The target is UPF0250 protein Bphy_0213 from Paraburkholderia phymatum.

Target sequence: MSPVNESLIDFPCDFPIKVMGKSHPDFQTTIVEVIRQFDGGFDAERVEVRPSSGGNYTGLTVTVRALNREHLDDIYRALTGHPMVKVVL

Starting antibody Fv, numbered sequentially along each chain: VH: QVQLVQSGAEVKKPGSSVKVSCKASGGSSSNLNISWVRQAPGQGLEYLGYIPITYDIARYNQKFKGRVTITADKSTSTAYMELSSLRSEDTAVYYCARYFYDYYSGKYFSYWGQGTMVTVSS VL: DVVMTQSPLSLPVTLGQPASISCRSSQSLLFSDGNNYLYWFQQRPGQSPRRLIYKASNRDSGVPDRFSGSGSGTDFTLKISRVEAEDVGVYYCMQELEYPLTFGQGTKLEIK

Co-folded model of the target and the binder:
Amino acid sequence: MSPVNESLIDFPCDFPIKVMGKSHPDFQTTIVEVIRQFDGGFDAERVEVRPSSGGNYTGLTVTVRALNREHLDDIYRALTGHPMVKVVL
Amino acid sequence: QVQLVQSGAEVKKPGSSVKVSCKASGGSSSNLNISWVRQAPGQGLEYLGYIPITYDIARYNQKFKGRVTITADKSTSTAYMELSSLRSEDTAVYYCARYFYDYYSGKYFSYWGQGTMVTVSS
Amino acid sequence: DVVMTQSPLSLPVTLGQPASISCRSSQSLLFSDGNNYLYWFQQRPGQSPRRLIYKASNRDSGVPDRFSGSGSGTDFTLKISRVEAEDVGVYYCMQELEYPLTFGQGTKLEIK
Repeated sequence: MSPVNESLIDFPCDFPIKVMGKSHPDFQTTIVEVIRQFDGGFDAERVEVRPSSGGNYTGLTVTVRALNREHLDDIYRALTGHPMVKVVL
Repeated sequence: QVQLVQSGAEVKKPGSSVKVSCKASGGSSSNLNISWVRQAPGQGLEYLGYIPITYDIARYNQKFKGRVTITADKSTSTAYMELSSLRSEDTAVYYCARYFYDYYSGKYFSYWGQGTMVTVSS
Repeated sequence: DVVMTQSPLSLPVTLGQPASISCRSSQSLLFSDGNNYLYWFQQRPGQSPRRLIYKASNRDSGVPDRFSGSGSGTDFTLKISRVEAEDVGVYYCMQELEYPLTFGQGTKLEIK
């Protein structure tokens, strides 16, 4: 049983996902590689880098192309489960 | 260096089931998403669904929901596709495939298994 | 489902001559990022498909420059500027905008 809110999302859509992890030289490239397993057309230009105050963490806003709800959920699951990722919003 | 190697050809009777494997080897990706596509003789390509190997939660083309089961074994980097209640129109070559993107070159690649012929005959 | 329609379905061509294959989708493949999510695949006799063109017009690695893709929205074209013997096979377009992913019927390219 799904809430009514799920039926209101028009797919396919651009969907901004906020991803935060401990700063690492490979963080952005790793996150892009994860997304590309689900969104082969993902353009690296659609990544906004947001350093945190203090510099210990890096925030990314990645705008993915979500084809349906299950596809978006699978992207979130892959990001949430990745060892370099602390928070996904 | 990335390879997708599928199990061998199968001959099946109507009403039975078949399970095709697809083992990913080479490369160092921990996040594999394997898609399944079939091709009946002399026909075009038809998408069945996908599975992210790490999570073992498959997503299906609704046309095949109820007859196809896609699973994965993360420890062996292997995806499986099982089709039940086989009919003669299920005779096809079954392929697994994945996307790969090289971040630094900006180029897209796709990798396909060699295909598995499944023949359903009386 | 997005219906992909190719024409012609059979394309006999003389070696060294150009070839052109059309693909039409039942709805626009142009996404808000400005890209068309339309792909071309080649399947040589007895082989697995291989991707030639991604996002309508970009050649994949190792694809000769005699192959080019064009088009936008609902109408797309794959062109081969000079057909060579190794180009024999079946060509498919595919959309990656909505699940399920769908393919055209295929265009069989043959040498006359």

Every structure and outcome here was predicted by computer, and nothing was measured in a laboratory.

The first variant changed heavy-chain tyrosine 55 to tryptophan, heavy-chain tyrosine 103 to asparagine and light-chain serine 32 to asparagine. Tyr55 had hydrogen-bonded to the backbone of target Arg77 and Ala78, Tyr103 had rested on target Thr29 and Val32, and Ser32 had hydrogen-bonded to target Asp14. Compared with the starting design, the initial reference, predicted affinity was essentially unchanged, and the changes were dropped. Trp55 spread onto target Phe38 and Asp74 but lost the backbone bonds, and the asparagines made little contact, so gains and losses may have cancelled.

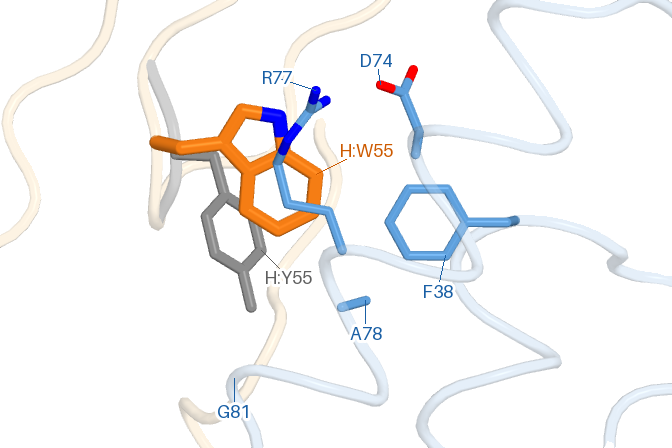
Heavy-chain tyrosine 55 (gray) to tryptophan (orange), with target Phe38, Asp74, Arg77 and Ala78 in blue. These views use one predicted model apiece and draw its polar contacts as dashes; the text goes by what most predictions agree on, which may be fewer bonds.

The second variant changed heavy-chain asparagine 33 to arginine, light-chain leucine 97 to tyrosine and light-chain tyrosine 99 to arginine. On the target, the old residues had touched Gln37 and Phe38, Pro12, and Leu67 and His71, respectively. The modelled complex was slightly more stable, and this became the reference. Arg33 only grazed the target, while both light-chain positions kept their partners and Tyr97 added a backbone hydrogen bond to target Arg65. No single change could be credited.

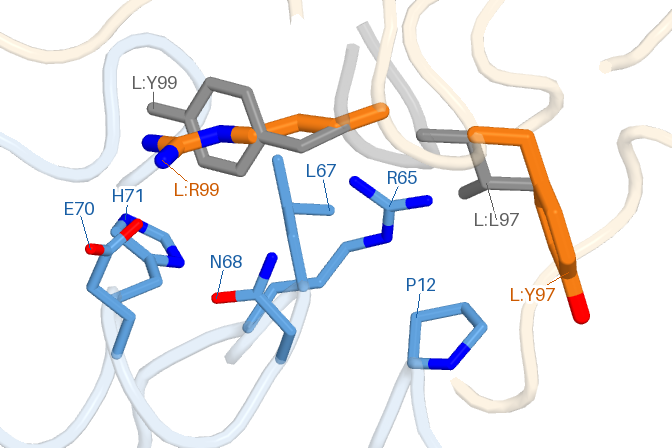
Light-chain tyrosine 99 to arginine and leucine 97 to tyrosine, with target Pro12, Arg65, Leu67 and His71.

Next came heavy-chain proline 52 to valine, heavy-chain tyrosine 55 to phenylalanine and light-chain arginine 99 to tyrosine. Both heavy-chain residues, in CDR-H2, had lain against target Gln37 and Phe38, with Tyr55 also reaching target Ala78; Arg99 had touched target Leu67 and His71. In silico this looked like a large upgrade, and it became the reference. Positions 52 and 99 kept their partners, while Phe55 settled against target Val34, Phe38 and Ala78, a nonpolar patch that plausibly suited a ring without a hydroxyl.

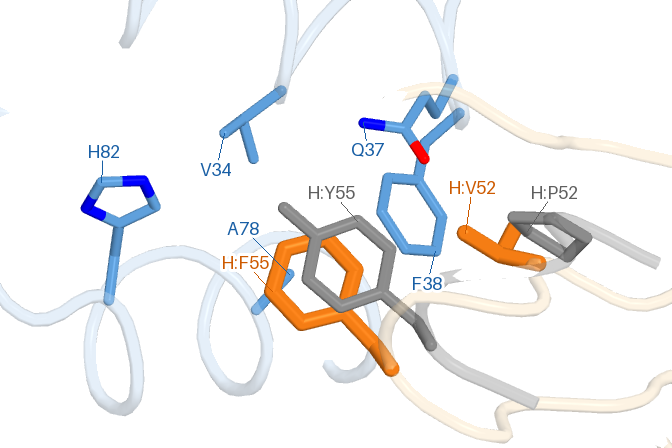
Heavy-chain tyrosine 55 to phenylalanine and proline 52 to valine, with target Val34, Gln37, Phe38 and Ala78.

Heavy-chain arginine 33 to asparagine replaced a CDR-H1 residue that hydrogen-bonded to the backbone of target Gln37. Predicted binding was weaker, so arginine stayed. Asparagine made the same bond, but heavy-chain Asn31 lost contacts with target Glu33 and Gln37, suggesting that arginine helped position the loop.

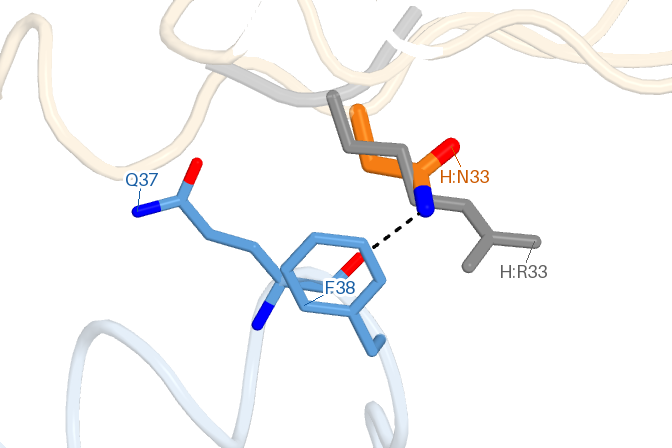
Heavy-chain arginine 33 to asparagine, with target Gln37 and Phe38.

Light-chain tyrosine 99 to arginine was then tried alone, where CDR-L3 met target Leu67 and His71. Computed recognition of the target improved slightly, making this the reference. Arginine touched the same residues, so contacts did not explain the gain. The result implied that the earlier large improvement had come from one or both CDR-H2 changes.

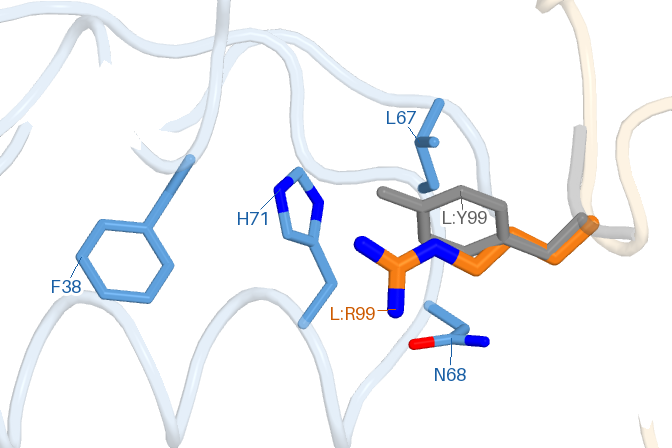
Light-chain tyrosine 99 to arginine, with target Leu67, Asn68 and His71.

Heavy-chain phenylalanine 109 to lysine altered a CDR-H3 residue with no consistent target contact. Relative to the reference, this binder showed a predicted gain in affinity and took its place. Lysine also stayed off the target, but heavy-chain Thr54 and the backbones of heavy-chain Ser30 and Leu32 gained hydrogen bonds to target Gln37. The effect was presumably indirect, perhaps through how the loops sat.

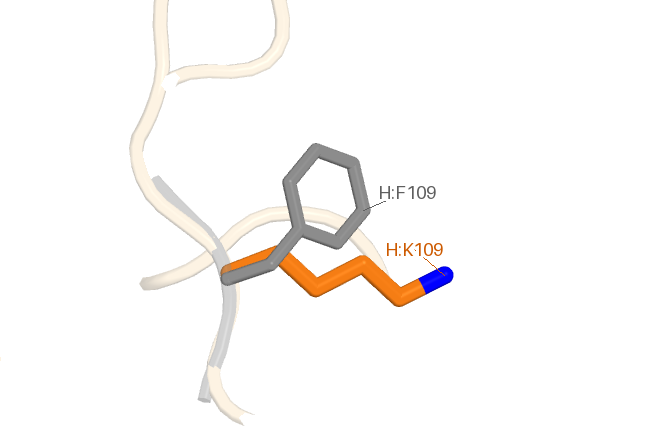
Heavy-chain phenylalanine 109 to lysine, with no target residue near enough to draw.

Heavy-chain tyrosine 101 to glutamine removed a CDR-H3 ring that leaned on target Arg36. The complex was predicted to be about equally stable, and tyrosine was retained. Glutamine hydrogen-bonded to target Arg36 and the backbone of target Gly41, but CDR-H1 lost some contacts with target Gln37, possibly offsetting this.

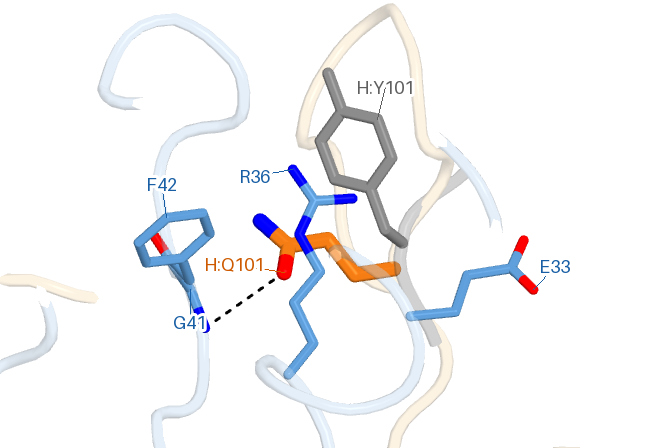
Heavy-chain tyrosine 101 to glutamine, with target Arg36 and Gly41.

Light-chain arginine 99 to alanine trimmed the side chain lying against target Leu67 and His71. Checked computationally, it looked like a wash, and the reference stood. Alanine merely brushed target Asn68, while heavy-chain Asn31 and Phe55 gained contacts. Packing at position 99 therefore seemed dispensable.

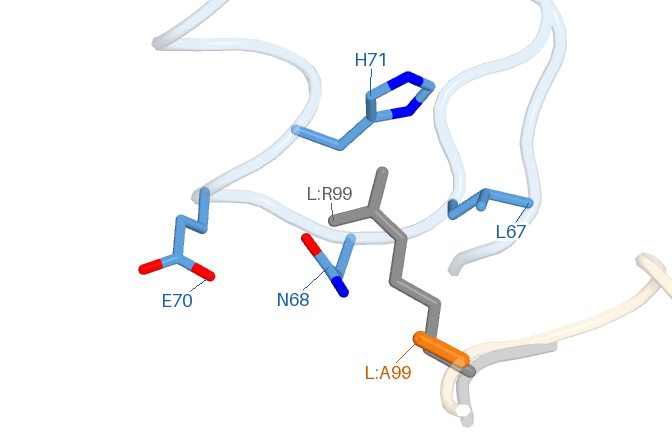
Light-chain arginine 99 to alanine, with target Leu67, Asn68 and His71.

Heavy-chain tyrosine 108 to methionine replaced a CDR-H3 residue that hydrogen-bonded to target Arg36 and the backbone of target Phe42. Modelled binding was about the same, and the change was set aside. Methionine only skimmed target Gly40, though new hydrogen bonds elsewhere, including light-chain Ser32 to target Asp14, may have compensated.

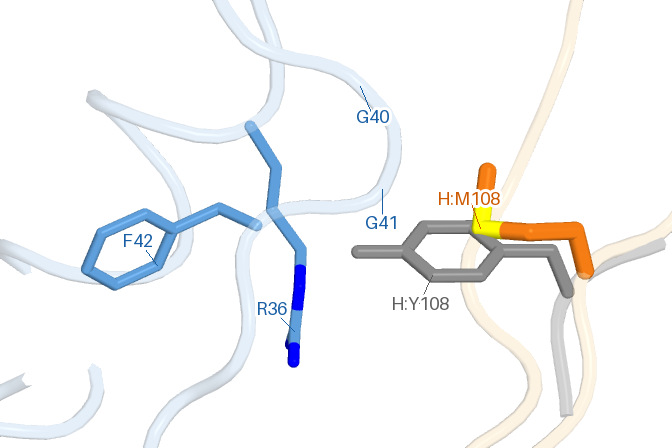
Heavy-chain tyrosine 108 to methionine, with target Arg36, Gly40, Gly41 and Phe42.

Heavy-chain isoleucine 57 to valine shortened a CDR-H2 side chain touching target Phe38, Asp74 and Arg77. Predicted recognition roughly equalled that of the reference, which was kept. Valine no longer reached Arg77 but still met Phe38 and Asp74, which apparently sufficed.

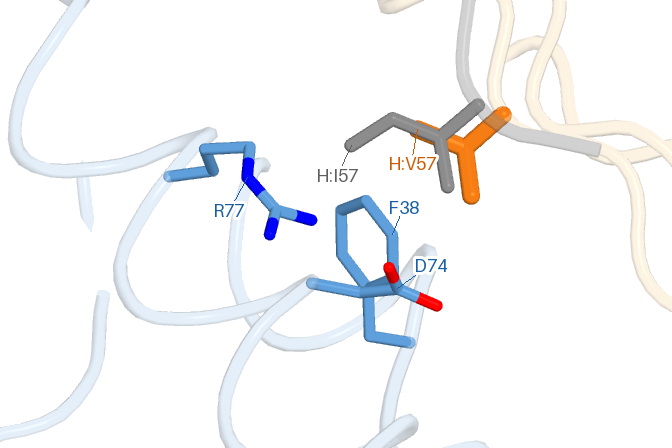
Heavy-chain isoleucine 57 to valine, with target Phe38, Asp74 and Arg77.

Heavy-chain serine 30 to threonine added a methyl group to a CDR-H1 residue whose backbone hydrogen-bonded to target Gln37. The binder showed no real change in computed affinity, so serine remained. The bond persisted, as was reasonable for a contact that did not use the side chain.

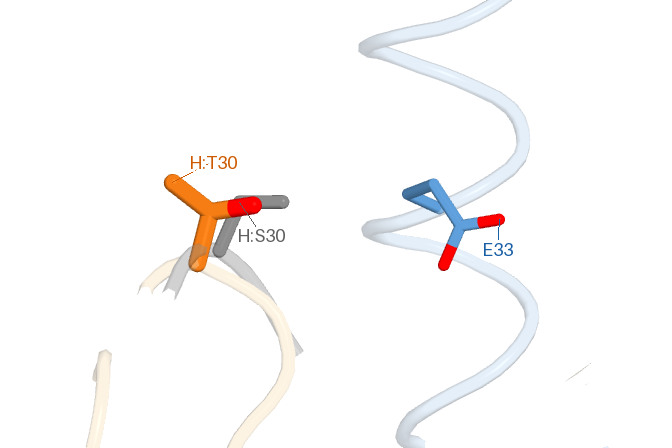
Heavy-chain serine 30 to threonine, with target Glu33.

Heavy-chain tyrosine 50 to asparagine replaced a CDR-H2 ring in only glancing contact with target His71 and Asp74. The modelled complex was less stable, and the change was discarded. Asparagine made no lasting contact, and heavy-chain residues 31 to 33 lost interactions with target Gln37. The ring may have supported the neighbouring loop.

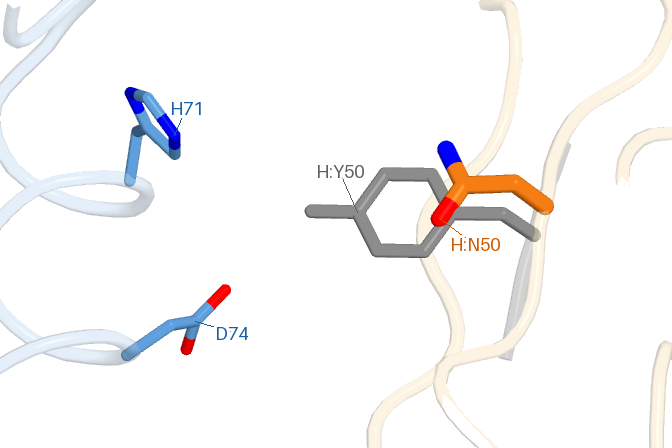
Heavy-chain tyrosine 50 to asparagine, with target His71 and Asp74.

Heavy-chain tyrosine 103 to proline altered a CDR-H3 residue that now hydrogen-bonded to target Glu33 and Arg36. In silico it looked like neither an upgrade nor a downgrade, leaving the reference in place. Proline had no steady hold on the target, which suggested that those bonds contributed little.

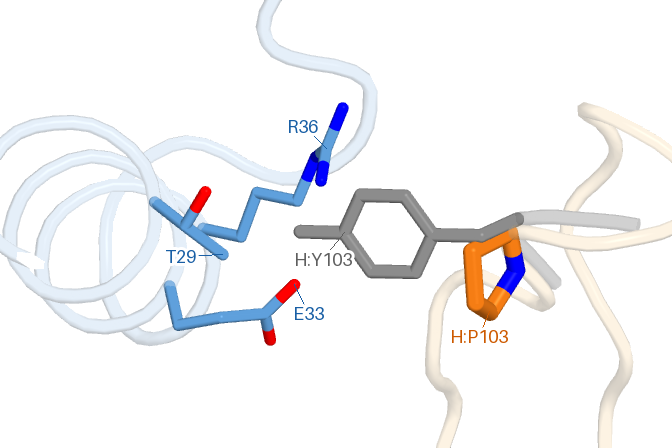
Heavy-chain tyrosine 103 to proline, with target Thr29, Glu33 and Arg36.

Heavy-chain arginine 59 to glutamine neutralized a CDR-H2 residue that formed salt bridges with target Glu70 and Asp74 but sat near the like-charged target Arg77. Binding was predicted to be weaker, and arginine was kept. Glutamine hydrogen-bonded to both acids, which apparently could not replace the charge attraction, even with the repulsion relieved.

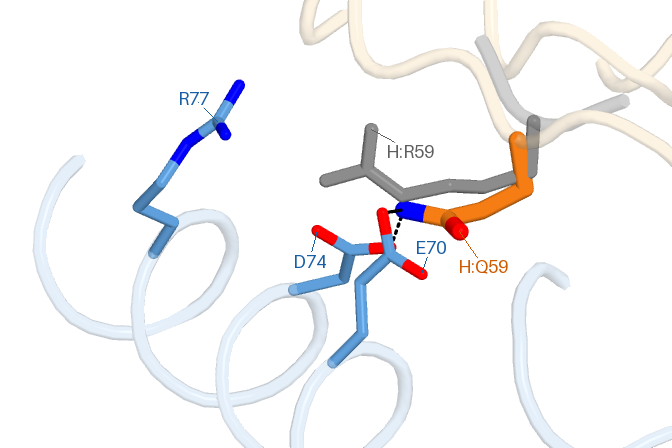
Heavy-chain arginine 59 to glutamine, with target Glu70, Asp74 and Arg77.

Heavy-chain valine 52 to glutamine placed an amide where valine had nestled against target Gln37 and Phe38. Computed recognition was far poorer than in the reference, so valine stayed. Glutamine kept both partners and even hydrogen-bonded to Gln37, but heavy-chain Ser30, Leu32 and Arg33 lost contacts with that residue. A longer, polar side chain probably crowded the site and was costly to bury.

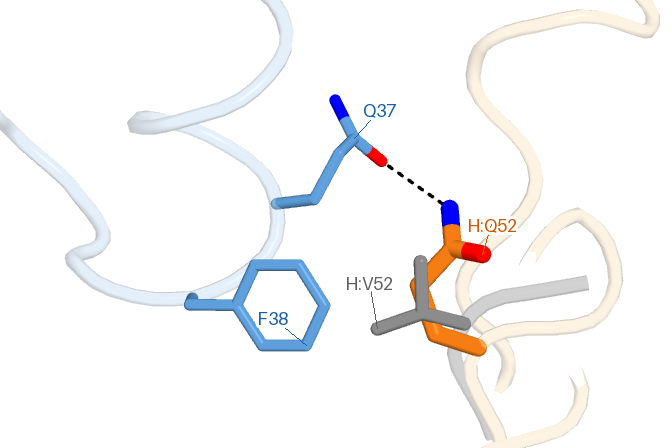
Heavy-chain valine 52 to glutamine, with target Gln37 and Phe38.

Heavy-chain leucine 32 to asparagine changed another CDR-H1 residue whose backbone hydrogen-bonded to target Gln37. Against the reference, predicted affinity hardly changed, and leucine was retained. Asparagine preserved the bond, suggesting that the backbone mattered more here than the side chain.

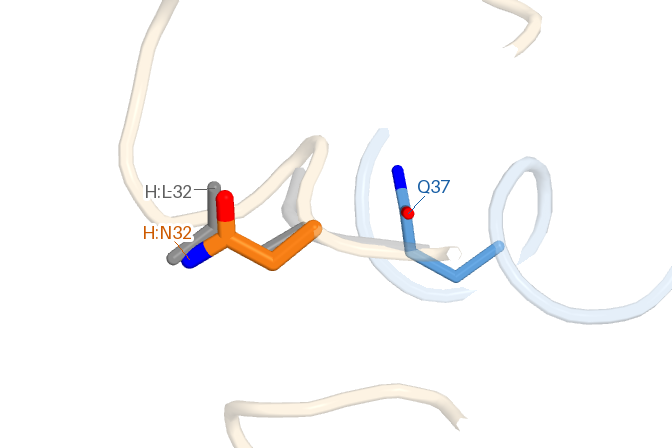
Heavy-chain leucine 32 to asparagine, with target Gln37.

The best design overall was the reference established by heavy-chain phenylalanine 109 to lysine. It differed from the start in carrying heavy-chain Arg33, Val52, Phe55 and Lys109, and light-chain Tyr97 and Arg99. Its predicted binding was far better than the start's, and its interface was modelled with confidence.

Its sequence: VH: QVQLVQSGAEVKKPGSSVKVSCKASGGSSSNLRISWVRQAPGQGLEYLGYIVITFDIARYNQKFKGRVTITADKSTSTAYMELSSLRSEDTAVYYCARYFYDYYSGKYKSYWGQGTMVTVSS VL: DVVMTQSPLSLPVTLGQPASISCRSSQSLLFSDGNNYLYWFQQRPGQSPRRLIYKASNRDSGVPDRFSGSGSGTDFTLKISRVEAEDVGVYYCMQEYERPLTFGQGTKLEIK

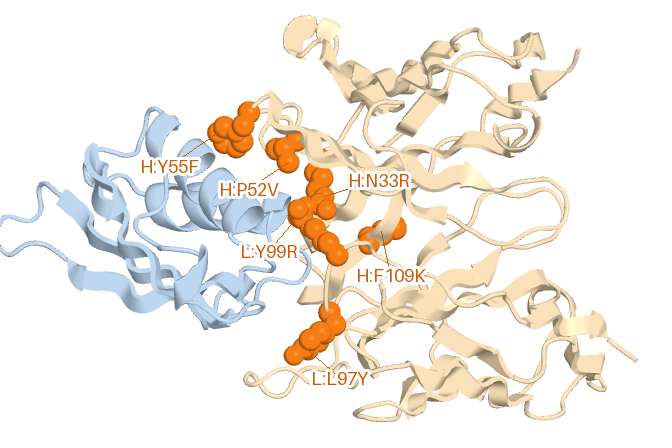
The whole final complex, with the target in pale blue, the binder in pale orange and side chains that differ from the start as orange spheres.

Taken together, the predictions favored a binder centred on target Gln37 and Phe38, with a compact nonpolar residue at heavy-chain 52 and phenylalanine at heavy-chain 55, although their shares of the gain were never separated. They favored a positive charge at heavy-chain 59, facing target Glu70 and Asp74. Heavy-chain Arg33, Tyr50 and Lys109 also did better than the alternatives tried, probably for indirect reasons.

Light-chain 99 slightly preferred arginine to tyrosine yet accepted alanine, and heavy-chain 30, 32, 57, 101, 103 and 108 tolerated the substitutions tested. The predictions argued against a long polar side chain at heavy-chain 52, neutralizing heavy-chain 59, or shrinking heavy-chain 33 or 50 to asparagine. On this target, they rewarded nonpolar fit and complementary charge more reliably than added hydrogen bonds.